# Fitting a minibinder to a glutaredoxin-like protein

How do you grip a surface that mixes an exposed tryptophan, charged lysines and stretches of open loop backbone? The ring invites nonpolar cover, while the polar groups need new partners if they are to give up water. That is the problem posed by this site on the uncharacterized glutaredoxin-like 8.6 kDa protein from the rubredoxin operon of Clostridium pasteurianum.

Target sequence: MIKIYSTPTCPWCKKTKEYLKSKNIDFVDVNVADDMKEREEMRSLSKQSGVPVINIDGNIIVGFNKAEIDKLIEK

Starting minibinder, 88 residues: SMNAAITAFIRKEGEKMSVSSLKRAKSLLEAEKDLSAKKRRVIKTIDEVMAEKEKNGGDDDGNGQAIVNNLANMDDDDIDDMAKIAAS

All structures and outcomes here are computed predictions, so real binding may differ. Each step is compared with the baseline, meaning the best design so far.

## Step 1: N70Q

N70Q is predicted to be harmless but no real help, so the baseline stays. In binder helix 4, Asn70 rests against target Trp12 and hydrogen bonds to the backbone of target Val51 and Phe64. The longer glutamine keeps the Trp12 contact and the Phe64 bond, trading the Val51 bond for packing against target Gly63 and Phe64. Keeping an amide may be why the swap is tolerated.

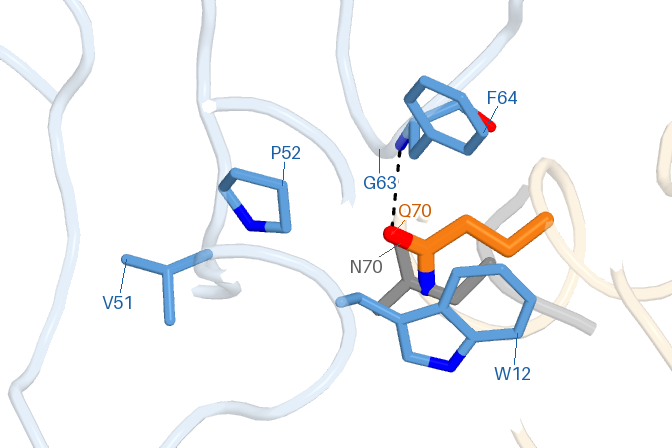
N70Q, with the old side chain in gray, the new one in orange, and target Trp12, Val51, Gly63 and Phe64 in blue. Throughout, dashed lines are the polar contacts of just the one model drawn; the text counts only contacts that most of the models share.

## Step 2: N63L, Q65L, M82W

With N63L, Q65L and M82W, predicted binding is reduced, and the swaps are dropped. Binder loop position 63 exchanges a backbone hydrogen bond with target Gly50 for packing against Ser49 and Gly50. Binder Leu65 touches target Gln48 as well as Val62, and Trp82 meets the same target residues as the methionine did. The extra nonpolar bulk apparently does not pay, though no swap can be blamed alone.

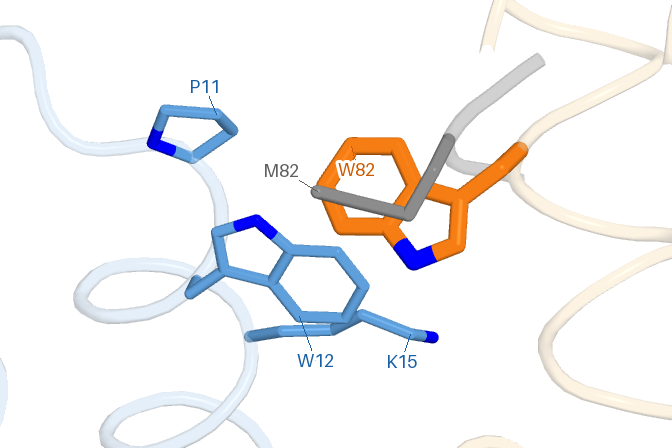
M82W beside target Pro11, Trp12 and Lys15.

## Step 3: A8V, E48R, G64N

A8V, E48R and G64N are together predicted to be helpful and become the baseline. Binder positions 8 and 48, in helices 1 and 3, have no lasting target contact before or after. In the loop, Asn64 grazes target Gln48, as the glycine did, and also Gly50. Its neighbor Asn63 gains hydrogen bonds to the backbone of target Lys47 and Ser49. A better-seated loop is a plausible reason, but the credit belongs to the whole set.

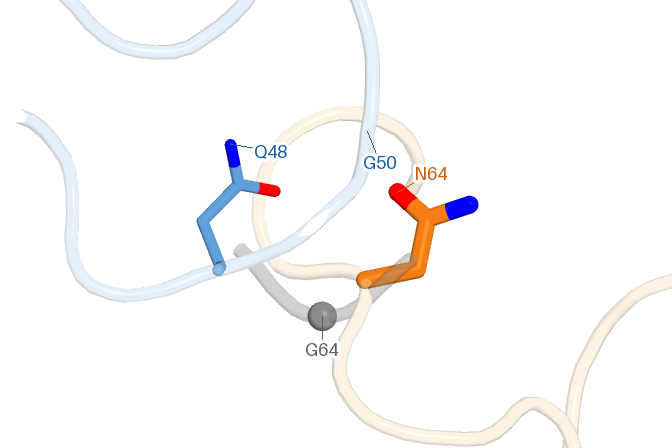
G64N near target Gln48 and Gly50.

## Step 4: Q65T, N70M, M74I

The design carrying Q65T, N70M and M74I is predicted to bind worse and is set aside. Binder Thr65 loses the backbone hydrogen bond to target Gln48, while Ile74 keeps the contact with target Trp12. Binder Met70 packs more widely, reaching target Pro52, Gly63 and Phe64, but lacks the amide that bonded to the Phe64 backbone. Added packing may be a poor substitute for those polar links.

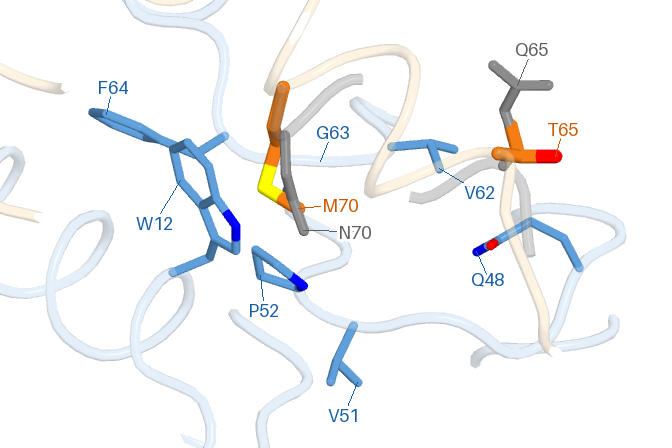
N70M and Q65T with target Trp12, Gln48, Val62 and Phe64.

## Step 5: A4S, N70Q, N73K

A4S, N70Q and N73K probably reduce predicted binding, so none is kept. Binder position 4 stays off the interface, Gln70 retains the bond to target Phe64, and Lys73 lies against target Asn65 as the asparagine did. Elsewhere, binder Asn63 loses its bond to target Lys47, and packing shifts along helix 4. N70Q alone is neutral on the earlier baseline, and the contacts identify no clear culprit here.

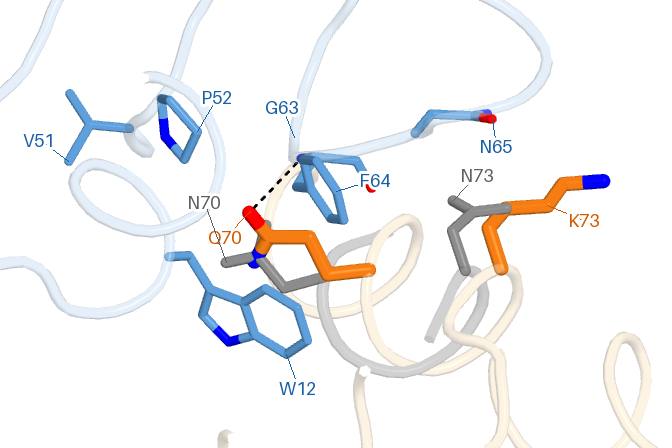
N70Q and N73K with target Trp12, Phe64 and Asn65.

## Step 6: M2D

M2D leaves predicted binding essentially unchanged, and the baseline stands. Neither methionine nor aspartate engages the target from this spot at the start of binder helix 1, which fits the indifference to a new charge.

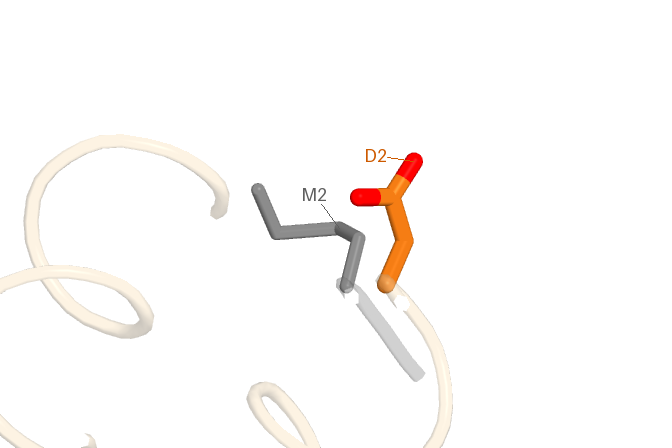
M2D, with no target residue near enough to draw.

## Step 7: I67H

I67H is predicted to be slightly helpful and is carried forward. Although it sits in binder helix 4, position 67 holds no steady target contact with either side chain. Binder Glu13 gains packing against target Trp12, so the small benefit may be indirect.

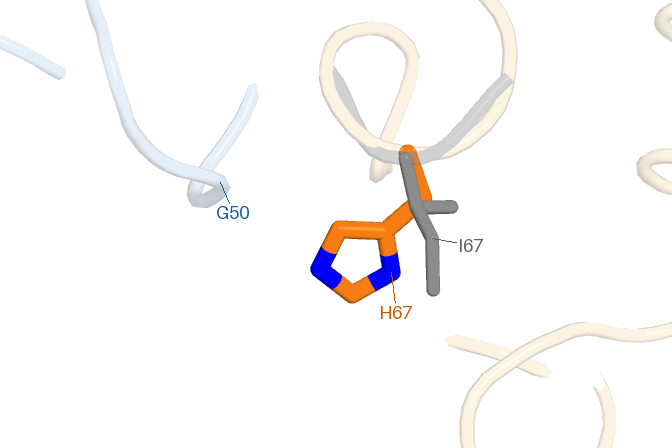
I67H near target Gly50.

## Step 8: M2N, K16I, I46L

With M2N, K16I and I46L, predicted binding is improved, and all three join the baseline. These positions in binder helices 1 and 3 remain off the interface. The one new contact is a hydrogen bond from binder Asn64 to the backbone of target Ser49. The swaps might adjust how the binder's helices support that loop, but the contacts do not show how, or which swap matters.

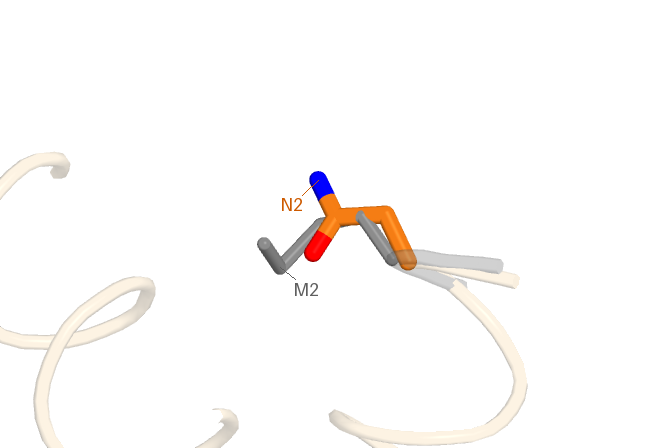
M2N, which has no target residue close enough to show.

## Step 9: N63W, Q65M, A66L

N63W, Q65M and A66L are predicted to be very harmful and are discarded. Binder Trp63 finds no steady partner where asparagine brushed the target loop. Binder Met65 still touches target Val62 but loses the backbone bond to Gln48. Leu66 extends the alanine's footprint from target Gly50 and Val51 onto Val62 and Gly63, and binder Asn64 loses its bond to target Ser49. Larger side chains may be displacing this stretch of the binder.

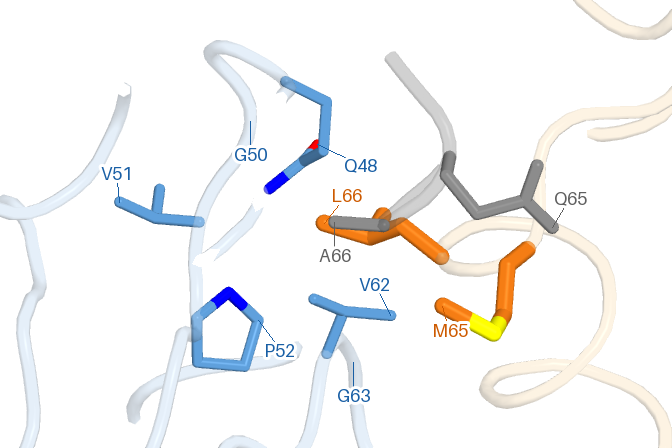
A66L and Q65M among target Gln48, Gly50, Val51 and Val62.

## Step 10: N63D, Q65H, N70G

After N63D, Q65H and N70G, the design is predicted to bind worse, so the baseline holds. Binder Asp63 gains a hydrogen bond to target Ser49, while His65 keeps the bond to target Gln48 but leaves Val62. Without a side chain, binder Gly70 only skims target Trp12 and no longer bonds to Phe64. That loss is a reasonable suspect, though it is not tested alone.

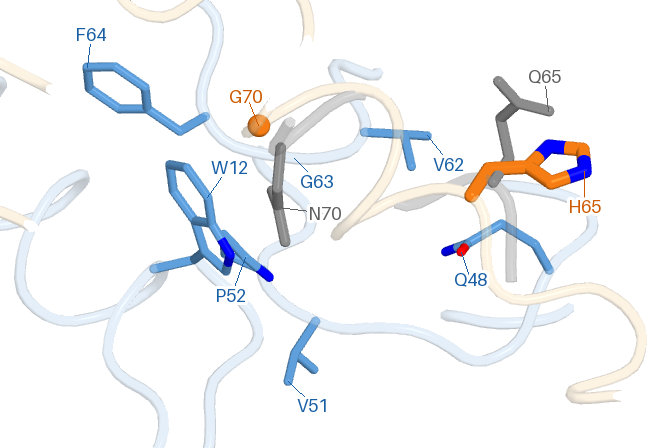
N70G and Q65H with target Trp12, Gln48, Val62 and Phe64.

## Step 11: Q65L, A66Y, M82I

Q65L, A66Y and M82I sharply reduce predicted binding and are not kept. Where binder Ala66 bonded to target Gln48 and sat against Gly50 and Val51, tyrosine contacts Cys10, Trp12 and Val51. The backbone of binder Leu65 switches its bond from target Gln48 to Val51, while Ile82 keeps the methionine's partners. The changed pairings suggest that helix 4 shifts, perhaps to make room for the ring.

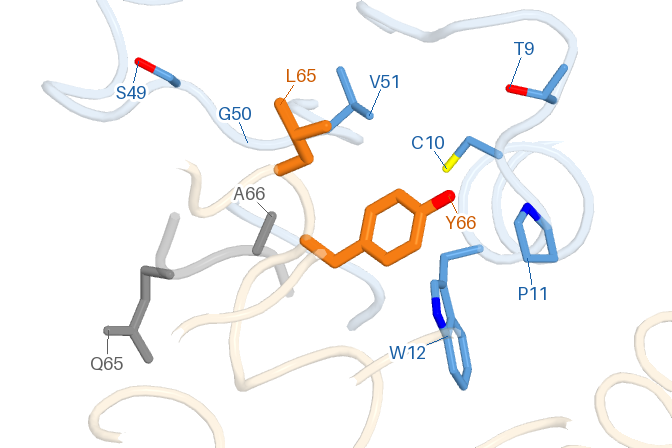
A66Y and Q65L, with the old binder laid onto the new pose, near target Cys10, Trp12, Gly50 and Val51.

## Step 12: Q65L, D81W, M82I

Combining Q65L, D81W and M82I is predicted to be very harmful, and the baseline stays. In binder helix 5, Trp81 replaces a salt bridge to target Lys15 with packing against Pro11, Lys14 and Lys15. Binder Ile82 now touches only target Trp12, Leu65 loses the bond to target Gln48, and Glu13 lets go of Trp12. Losing the charge pair may contribute, since an indole cannot balance a lysine's charge.

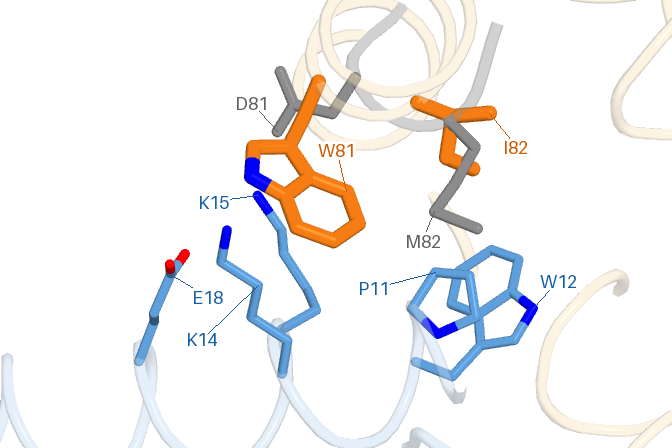
D81W and M82I facing target Pro11, Trp12, Lys14 and Lys15.

## Step 13: A66S, N69V, N70V

The A66S, N69V and N70V variant is predicted to bind far worse and is dropped. Binder Ser66 adds a hydrogen bond to the backbone of target Val51. The valines, however, remove the bonds that binder Asn69 and Asn70 made to the backbone of target Val62 and Phe64. Valine has no polar side-chain group and is a relatively poor helix former, and either property could matter.

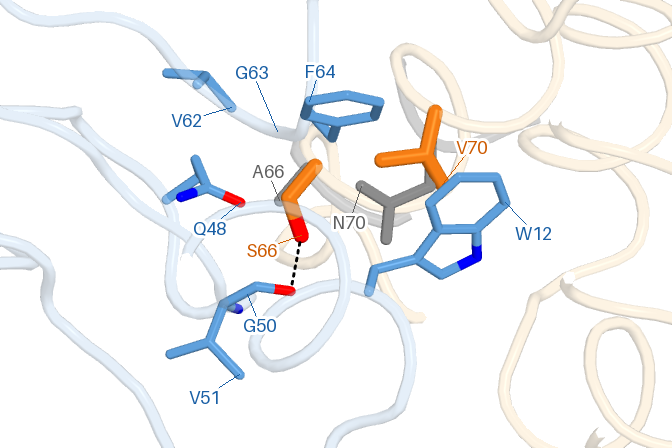
A66S and N70V with target Trp12, Gly50, Val51 and Phe64.

## Step 14: E13L, N70F, I85M

With E13L, N70F and I85M, predicted binding is greatly reduced, so the set is rejected. In the baseline, binder Glu13 hydrogen bonds to target Trp12, Asn70 bonds to target Phe64, and Ile85 just reaches target Pro11. The variant cannot be placed reliably on the target, so its contacts are unknown. Removing the polar side chains is one possible cause.

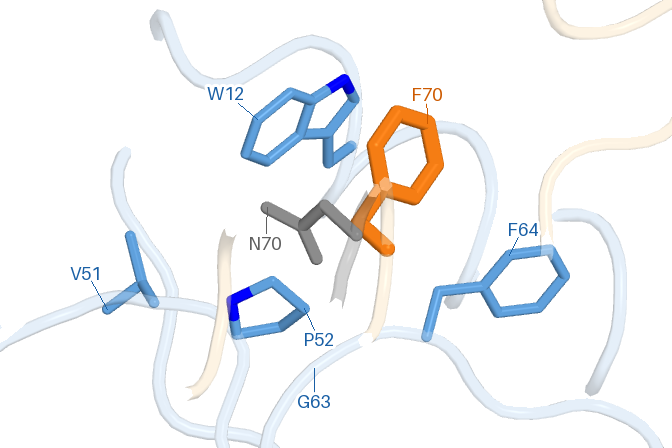
N70F with target Trp12, Val51, Pro52 and Phe64.

## Step 15: A66W, N69M, D78E

A66W, N69M and D78E are predicted to be very harmful, leaving the baseline in place. The swaps put a large ring where binder Ala66 meets target Gly50 and Val51, remove the amide that bonds to target Val62, and lengthen the acid that pairs with target Lys15 and Lys66. Crowding is plausible, but the modelled arrangement is too uncertain to confirm it.

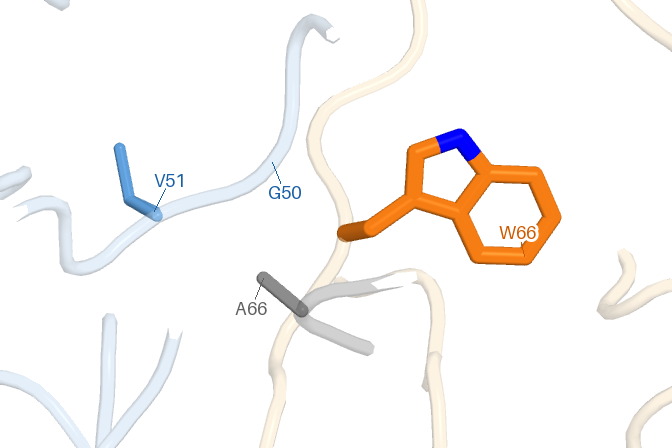
A66W near target Gly50 and Val51, with the old binder superimposed on the new pose.

## The resulting design

The best design is the baseline from step 8, carrying M2N, A8V, K16I, I46L, E48R, G64N and I67H. It is predicted to bind far better than the start, with moderate confidence in the modelled interface.

Final sequence: SNNAAITVFIRKEGEIMSVSSLKRAKSLLEAEKDLSAKKRRVIKTLDRVMAEKEKNGGDDDGNNQAHVNNLANMDDDDIDDMAKIAAS

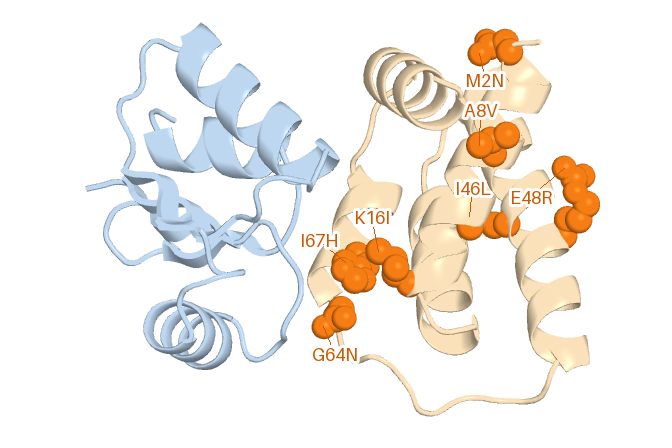
The whole final complex, with the target in pale blue, the binder in pale orange, and side chains that differ from the start as orange spheres.

## What this target wants

The predictions favor amide side chains facing the target's loop backbone. Binder Asn64 bonds to target Ser49 and Gly50, Asn69 to target Val62, and Asn70 to target Phe64. Glutamine is tolerated at position 70 in the starting design. Binder Gln65 and a small Ala66 complete this strip, bonding through their backbone to target Gln48.

The favored design also surrounds target Trp12 with the binder's nonpolar Phe9, Met74 and Met82, alongside Asn70 and a hydrogen bond from Glu13. Acidic binder residues Asp75, Asp78 and Asp81 pair with target Lys15 and Lys66.

The predictions disfavor sets that put bulk at binder position 66, replace Gln65, strip the amides from positions 69 and 70, or exchange Asp81 for a ring. Those swaps come in groups, so their individual costs are uncertain. The predicted gains come from keeping the central contacts and changing positions at the edge of the interface or away from it.